# Substitutions in a nanobody directed at a bacterial metal-binding protein

The target is a metal-binding protein from Pseudomonadota, and the sequence used may represent a single domain. The site lies mainly on its C-terminal strands, where hydrophobic side chains are interspersed with polar and acidic ones, and extends to nearby loops and a helix. The binder is a 124-residue nanobody (VHH), numbered sequentially along the chain rather than by an antibody scheme.

Target sequence: MKRRDFLITASSAAVLALPVRAAVAKMQVLKSPTCGCCSAWVAHIEDAGLVVETQDVSQEVLWAAKDKAGITPELSSCHTGFIDGYVIEGHVPAADIQRLLTERPDAIGLTVPGMPIGSPGMEMDNRRDAFDTLLVLRDGSIVVFSSHT

Starting nanobody: QVQLQESGGGLVQAGGSLRLSCAASEHISSDSATGWFRQAPGKEREFVAAIFGSDGRTYYADSVKGRFTISRDNAKRTQYLQMSSLKPEDTAVYYCAATKGKSKYFVERSLDYWGQGTQVTVSS

Predicted starting complex, target first:
């Protein structure tokens, strides 16, 4: 019974057979049914190669999800995503999400509060407002993760 | 008017150390958030390190974690960034910044006071 490790080698082979699709990070996004800018943001994320599943929820369920995740009203936006244990609040650029998943800081997640003009899914012709992607720390402190001009 | 003044920048070899100082011209609340940004040529300004409020909690960008240490001496109205194991990619202008009062935010748009910046150049 002491060489069960050799039997486990067959299970590791099974992992190698499937893991490419299981290794792709999947984002769950909660949004209102009528959120048009949320859909445009999801398209931006999918164009970057991330897998997204959306779920329409009532505004009350959305607020509860933000509260449970530690997203205060000052940090909130119109939709809330979840990926690999991180919260992704609002119109966060795909490049910032990819950087988050590479660096894996000890944090709650990222937020782009509100709907800044020029953020992904909020593009206007020649108008772009500067905005930051913010890192939300576990103690509620906030630092800049990435600046976008 | 509170003014922040950085010092201690300069040229250093890779693997070396520098200590940056940021002195305030006047008293700033001990509850303020203080810290550093940097900007390399051709890149956007990026967060480096912050120290928050009266409990002294610190946070570091992943690129500098374990190599840089931020500290504050309120009696001297000065904060410090001890940089060690420096790499060529640490070459940048370093800016200190602070909030006027208590804040959990260390973000560019909420910072009330900024220094002029000090150049750090790390040669290979």
């Amino acid at each position: 019974m002491k060489r069960r490790d050799f039997l486990i080698t067959a299970s590791s082979a099974a992992v190698l057979a499937l893991p490419v699709r299981a290794a792709v990070a999947k984002m769950q996004v909660l949004k209102s049914p009528t959120c048009g800018c949320c859909s445009a943001w999801v398209a931006h994320i999918e164009d970057a190669g991330l897998v997204v599943e959306t779920q329409d929820v009532s505004q009350e369920v959305l607020w509860a999800a933000k509260d449970k995740a530690g997203i205060t009203p000052e940090l909130s936006s119109c939709h809330t995503g979840f990926i690999d244990g991180y919260v992704i609040e609002g119109h966060v650029p795909a490049a910032d999400i990819q950087r988050l998943l590479t660096e894996r800081p000890d944090a709650i997640g990222l937020t782009v509060p509100g709907m800044p003009i020029g953020s992904p899914g909020m593009e206007m012709d020649n108008r772009r407002d500067a905005f930051d992607t913010l890192l939300v720390l576990r103690d509620g402190s906030i630092v800049v993760f990435s600046s976008h001009t | 008017q509170v003014q922040l003044q950085e010092s201690g920048g300069g040229l250093v070899q890779a693997g070396g150390s520098l200590r940056l100082s940021c002195a305030a011209s006047e008293h700033i609340s001990s509850d303020s958030a203080t810290g550093w940004f940097r900007q390399a040529p051709g890149k956007e300004r990026e967060f480096v390190a912050a120290i928050f409020g009266s409990d002294g909690r610190t946070y570091y960008a992943d690129s500098v974690k374990g190599r840089f240490t931020i500290s504050r001496d309120n009696a001297k109205r000065t904060q410090y960034l001890q940089m060690s194991s420096l790499k060529p990619e640490d070459t940048a202008v370093y800016y200190c910044a602070a909030t006027k009062g208590k804040s959990k935010y260390f973000v560019e748009r909420s910072l009330d006071y900024w220094g002029q910046g000090t150049q750090v150049t790390v040669s290979s």

None of these binders was made or assayed, and all structures and outcomes are predictions.

In the starting model, CDR3 ran alongside the target strand, with binder K104 and F106 forming backbone hydrogen bonds to target I142. CDR2 covered target L135, L137, D139, S141 and V143, while framework residues F37 and F47 met target V144 and V143, respectively. A script chose the substitutions, and each variant was compared with its parent, the best design at that point.

## R57->K + R109->W

The predicted effect of R57->K + R109->W was negative. In the parent, R57 of CDR2 formed a salt bridge with target D139 and a hydrogen bond to target S141, whereas R109 of CDR3 had no steady contact. The variant could not be placed reliably on the target. Lysine keeps the charge but lacks arginine's broad guanidinium group and may not reach both partners, although the tryptophan could also have been responsible.

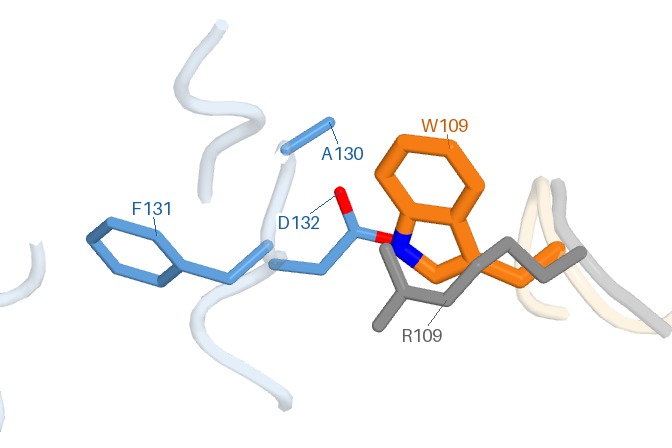
R109->W near target A130, F131 and D132, with the variant overlaid on the parent's pose (old side chain gray, new one orange, target residues blue). Dashes in these pictures mark polar contacts in a single prediction; only those that persist from model to model count as bonds in the text.

## Y105->L + R109->S

With Y105->L + R109->S, both in CDR3, predicted affinity decreased. Y105 had rested against target I142, while R109 had no lasting partner. Leucine would normally suit an isoleucine neighbor, but the binding mode became uncertain, and the contacts offered no explanation.

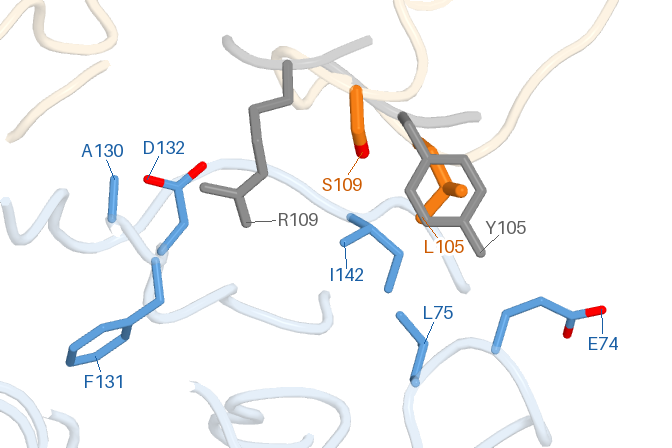
Y105->L + R109->S, shown with target E74, L75, D132 and I142.

## G56->D + L111->Y

The G56->D + L111->Y variant was predicted to bind worse. Neither G56 (CDR2) nor L111 (CDR3) had consistently touched the target, and no dependable complex emerged. Aspartate may have restricted a turn that relied on glycine, or added unwelcome charge to a loop facing target D139.

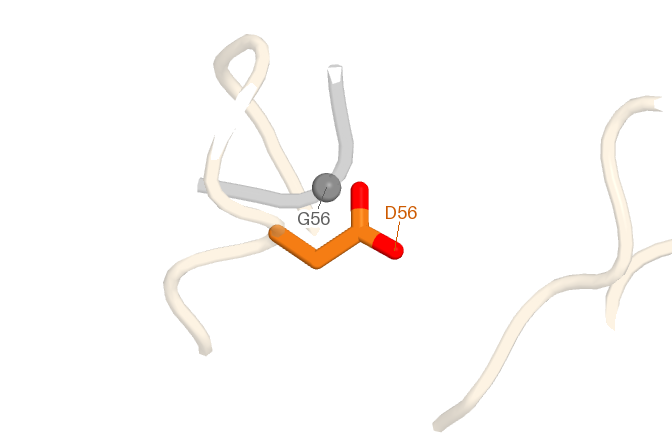
G56->D, with no target residue close enough to be drawn.

## F52->M + V107->I

Predicted affinity decreased for F52->M + V107->I. F52 of CDR2 had covered target S141 and V143, and V107 of CDR3 had sat among target L134, I142, V143 and V144. Both replacements were hydrophobic, yet the variant's orientation was unresolved. A flexible methionine may have covered the strand less well than a flat aromatic ring.

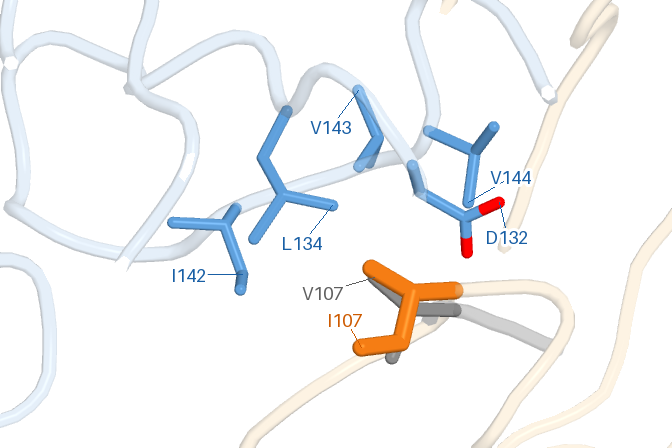
V107->I beside target L134, I142, V143 and V144.

## F52->W + Y105->E

F52->W + Y105->E had a strongly positive predicted effect. W52 lay over target S141 and V143, as the phenylalanine had, and E105 preserved the contact with target I142. The unchanged partners did not explain the size of the gain. The larger indole ring may have covered the strand more fully, but its contribution could not be separated from that of the glutamate. This variant became the parent.

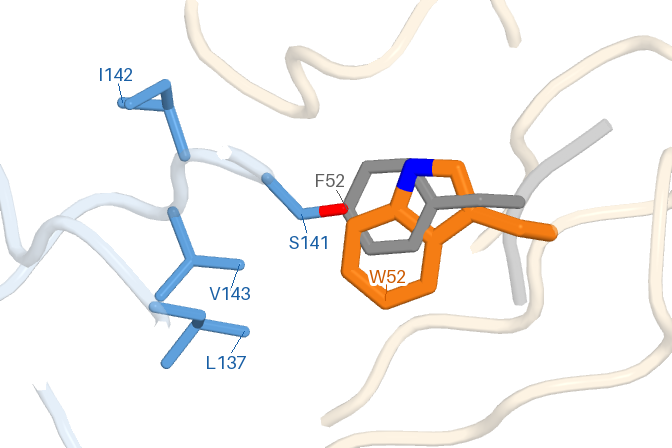
F52->W next to target L137, S141 and V143.

## W52->F + K104->L

The binder carrying W52->F + K104->L was predicted to bind much worse, and the parent was kept. Besides the contacts of W52 with target S141 and V143, the parent had K104 of CDR3 touching target G140 and hydrogen bonding to the backbones of target D139 and I142. The variant had no well-defined placement. It combined a smaller ring at 52 with a side chain at 104 that can neither donate a hydrogen bond nor complement an acidic loop, and either could have mattered.

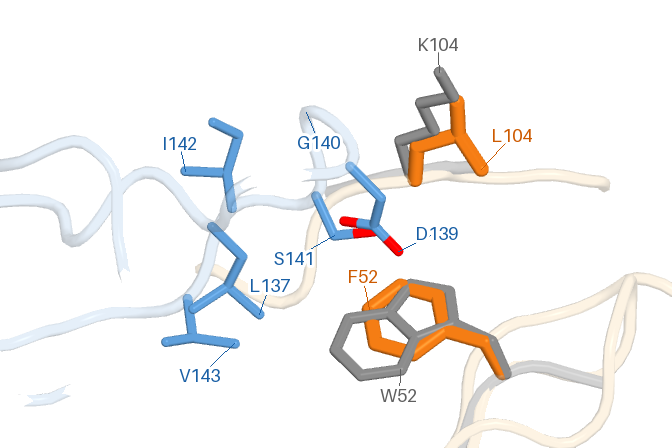
W52->F + K104->L overlaid on the parent's pose, near target D139, G140, S141 and V143.

## E105->R + F106->M

A large decrease in predicted affinity followed E105->R + F106->M. Both CDR3 residues had engaged target I142, E105 by close contact and F106 by a backbone hydrogen bond. No reliable arrangement was obtained for the variant. Methionine can make the same backbone bond, so the cause may have been the charge reversal at 105 or the loss of a ring that helped shape the loop.

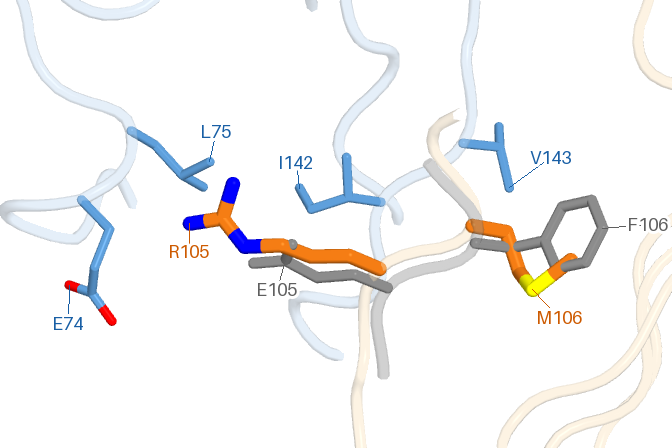
E105->R + F106->M with target E74, L75, I142 and V143.

## E105->T + E108->T

E105->T + E108->T increased predicted affinity. In the parent, E108 of CDR3 had been close to the similarly charged target D132, whereas T108 only grazed D132 and V144. The contact between position 105 and target I142 became marginal. Relief of charge repulsion was a plausible source of the gain, although threonine also favors extended backbones and may have suited this strand-like stretch at either position. Both threonines were carried forward.

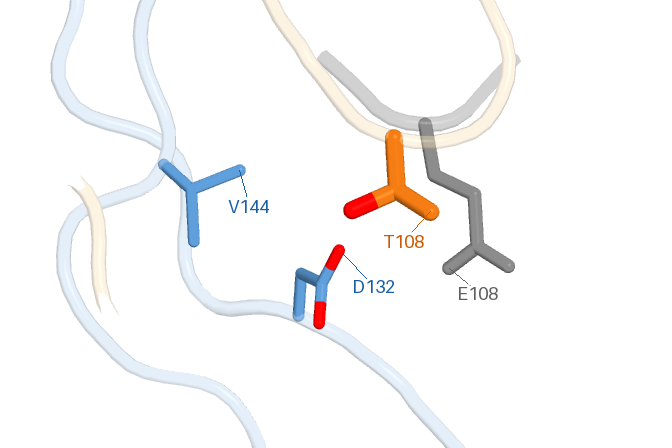
E108->T beside target D132 and V144.

## T34->S + V107->I

The predicted effect of T34->S + V107->I was positive. Position 34 in CDR1 made no steady contact before or after, and I107 kept valine's partners, target L134, I142, V143 and V144. Nearby, binder T105 settled against target I142 and T108 gained a hydrogen bond to target D132. Binder D55 was no longer close to the acidic target D139, while K104 lost its contact with target G140.

Isoleucine's extra carbon may have filled the hydrophobic patch better and adjusted the loop. It had also appeared in the unfavorable F52->M variant, so its benefit either depended on context or had been masked there, and S34 may have contributed here. This variant became the parent.

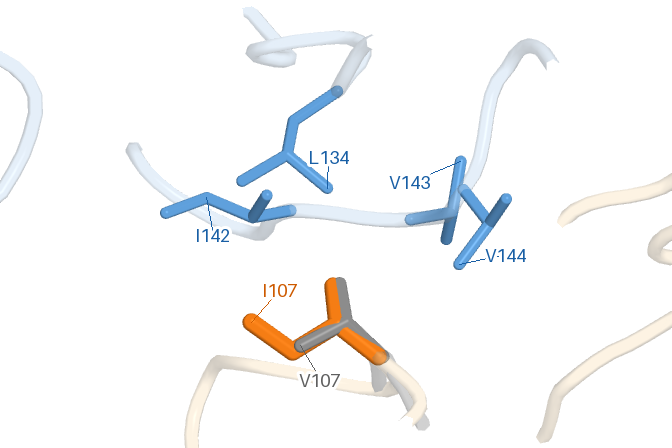
V107->I among target L134, I142, V143 and V144.

## T105->Y + I107->R

Predicted affinity decreased sharply with T105->Y + I107->R. Y105 still met target I142, but R107 retained only target L134 and I142, giving up V143 and V144. Framework E44, which touched target H148 in the parent, lost that contact. A charged side chain in the hydrophobic patch was the likelier cause, though the tyrosine may have added to the cost.

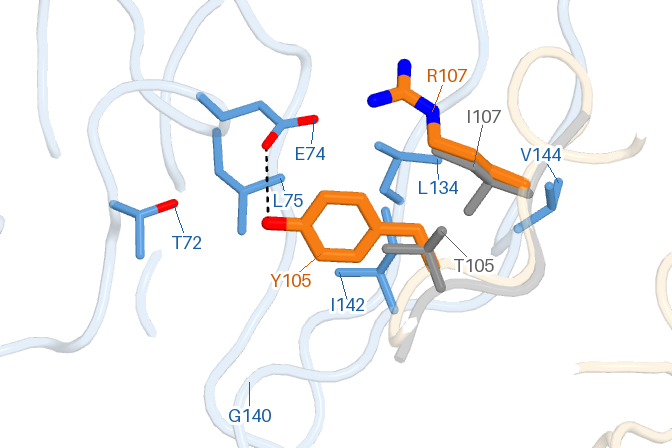
T105->Y + I107->R with target E74, L134, I142 and V144.

## Y59->F + I107->V

Y59->F + I107->V was predicted to bind worse than the parent. F59 in CDR2 kept tyrosine's contacts with target L135, L137 and V143, and V107 kept those of isoleucine. However, the hydrogen bond from binder T108 to target D132 disappeared, E44 left target H148, and D55 again approached target D139. This partly reversed the changes that had accompanied V107->I, consistent with isoleucine helping to seat the binder, although a role for the tyrosine hydroxyl was not excluded.

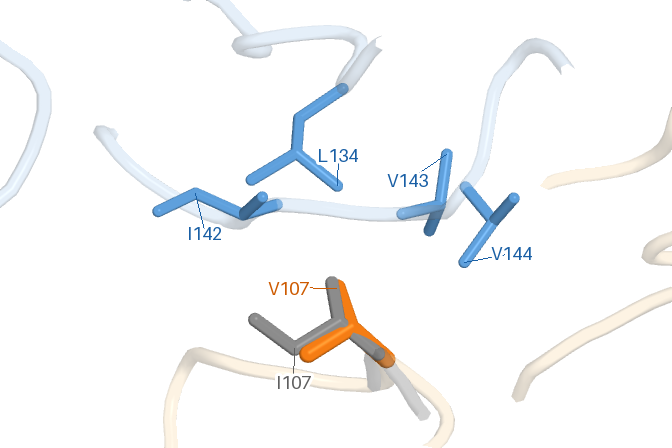
I107->V against target L134, I142, V143 and V144.

## R57->K + I107->Y

For R57->K + I107->Y, the predicted effect was strongly negative. The substitutions altered both the polar link to target D139 and S141 and the hydrophobic contact around target L134 and V144, and the complex could not be modelled with confidence. Tyrosine may have been too bulky for a space suited to a branched aliphatic residue, and lysine may again have been a poor stand-in for arginine.

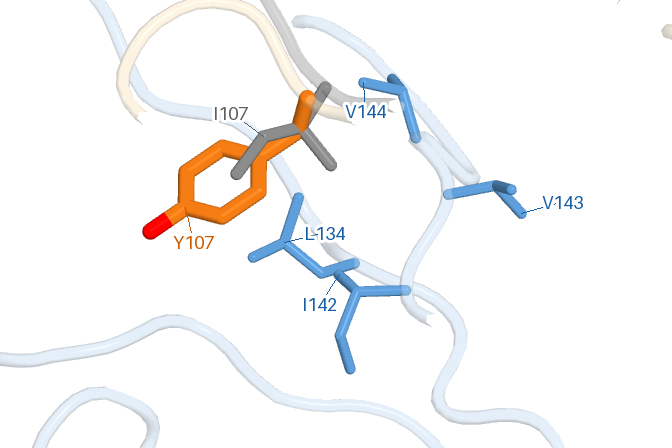
I107->Y with target L134, I142, V143 and V144.

## W52->Y + R57->D

The W52->Y + R57->D variant was predicted to bind far worse. It had no trustworthy position on the target. Aspartate put a negative charge where R57 had paired with target D139, probably turning attraction into repulsion, while tyrosine offered a smaller ring to target S141 and V143.

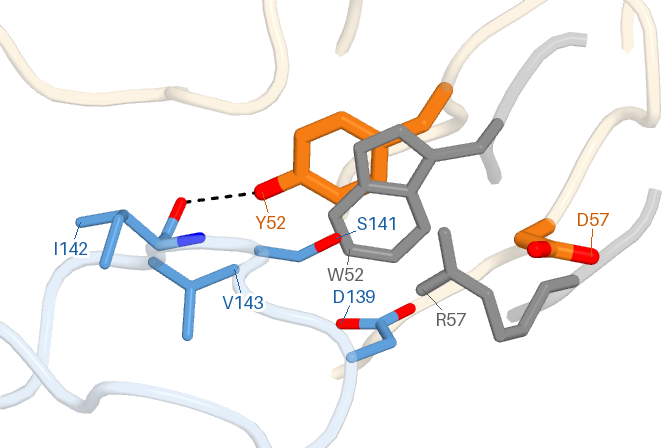
W52->Y + R57->D near target D139, S141 and V143.

## K104->G + T108->R

K104->G + T108->R greatly decreased predicted affinity. K104 had been hydrogen bonded to the backbones of target D139 and I142, and T108 to target D132. The variant's binding mode was undetermined. Although arginine might have been expected to pair with D132, its length may have been awkward there, and glycine may have loosened the CDR3 backbone.

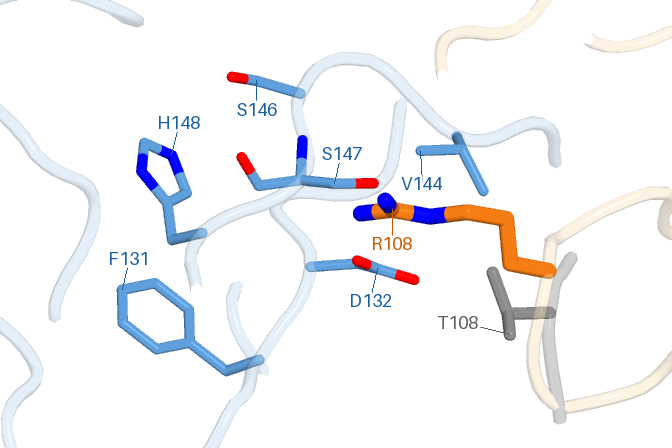
T108->R overlaid on the parent's pose, near target D132, V144 and S146.

## K104->G + T105->Y

A strongly negative effect was predicted for K104->G + T105->Y. G104 preserved the backbone pairing with target I142 but lost the hydrogen bond to the backbone of target D139. Y105 stayed against I142 and added a hydrogen bond to target E74, which evidently did not compensate. The result suggested that the lysine side chain mattered, although tyrosine at 105 was itself suspect, since the earlier variant restoring it had also fared poorly.

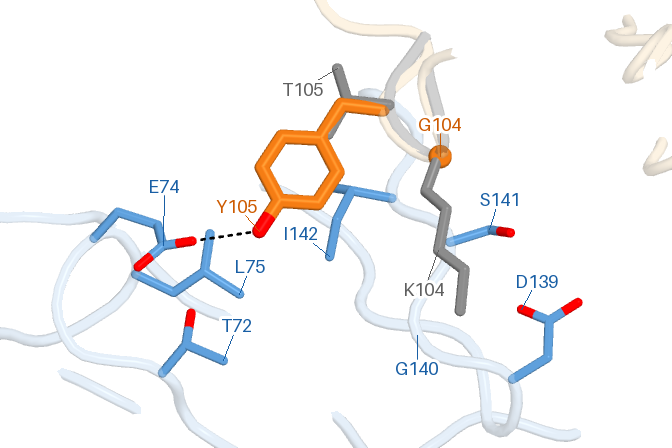
K104->G + T105->Y with target E74, D139 and I142.

## Y59->R + F106->R

With Y59->R + F106->R, the nanobody was predicted to bind much worse. Y59 had covered target L135, L137 and V143, and F106 had paired with the backbone of target I142. No convincing complex was found. Arginine at 59 would bring a charge onto a nonpolar surface, and removing the ring at 106 may have disturbed CDR3.

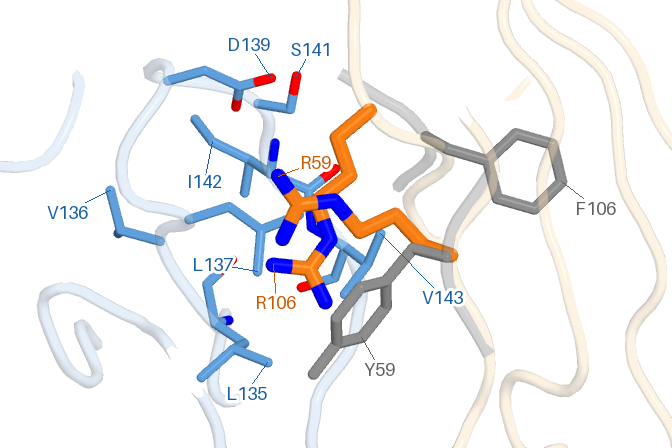
Y59->R + F106->R overlaid on the parent's pose, near target L135, L137, I142 and V143.

## W52->L + R57->Y

Predicted affinity decreased steeply for W52->L + R57->Y. L52 only brushed target S141 and V143. Y57 made a faint contact with target L137 in place of the salt bridge to D139 and the hydrogen bond to S141. Binder K104 gained a contact with target S141, and F106 a backbone hydrogen bond with target V144, but these CDR3 additions apparently could not offset the weaker CDR2 contacts.

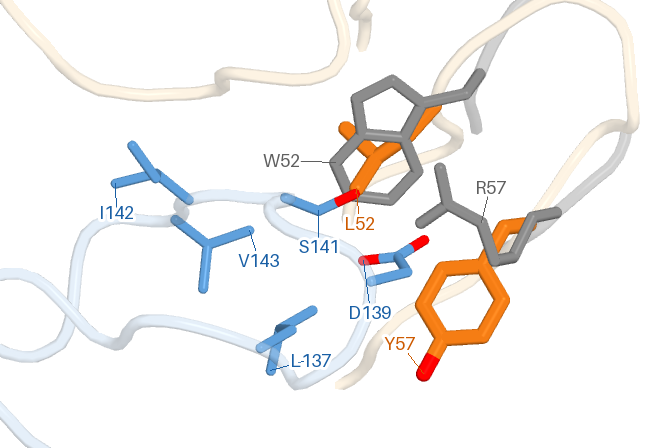
W52->L + R57->Y with target L137, D139, S141 and V143.

## Y59->W + T105->S

Y59->W + T105->S had a negative predicted effect. W59 retained target L135, L137 and V143 and additionally reached target P105, while the binder's S105 kept only slight contact with target I142. Losing threonine's methyl group may have outweighed the added contact, or the larger ring may have fitted less comfortably.

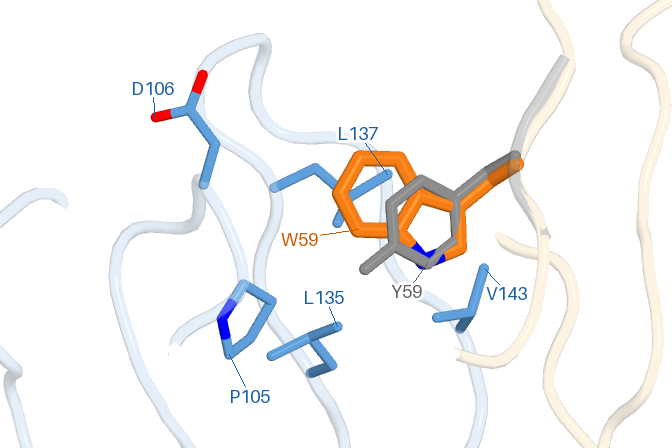
Y59->W beside target P105, L135, L137 and V143.

## The final design and the preferences of the target

The best design carried T34->S + F52->W + Y105->T + V107->I + E108->T. It was predicted to bind far better than the starting nanobody, and its interface was modelled with confidence.

Final nanobody: QVQLQESGGGLVQAGGSLRLSCAASEHISSDSASGWFRQAPGKEREFVAAIWGSDGRTYYADSVKGRFTISRDNAKRTQYLQMSSLKPEDTAVYYCAATKGKSKTFITRSLDYWGQGTQVTVSS

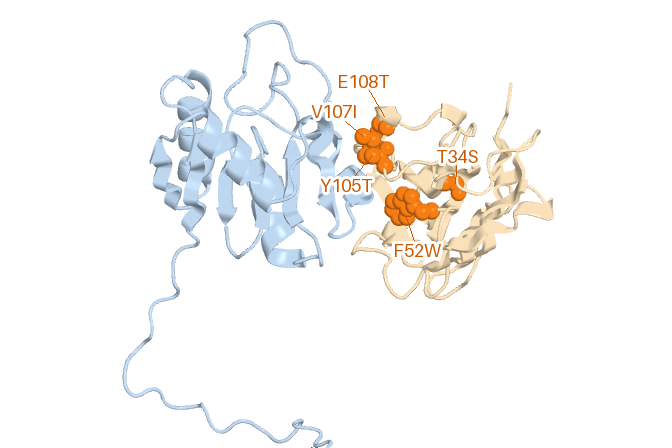
The final complex, with the target in pale blue, the binder in pale orange and the side chains that differ from the start as orange spheres.

Because substitutions were always paired, preferences at single positions remain inferences. In CDR3, the predictions favored backbone pairing of K104 and F106 with target I142, with both side chains retained. They also favored a compact threonine at 105, a branched aliphatic residue at 107 (preferably isoleucine) against target L134 and I142 to V144, and a small neutral hydrogen-bonding residue at 108 beside target D132.

In CDR2, the favored set was a large aromatic ring at 52 over target S141 and V143, arginine at 57 bridging target D139 and S141, and tyrosine at 59 over target L135, L137 and V143. The framework completed the modelled interface, with F37 and F47 against the target's valines and E44 and R45 hydrogen bonded to target T149 and S147, respectively. Framework D62 remained close to target E103, a possible repulsion that was never varied.

The predictions argued against acidic side chains facing target D132 or D139, charged ones on the hydrophobic strand surface, bulky ones at 107, and giving up R57 or K104 in exchange for new contacts at the margins.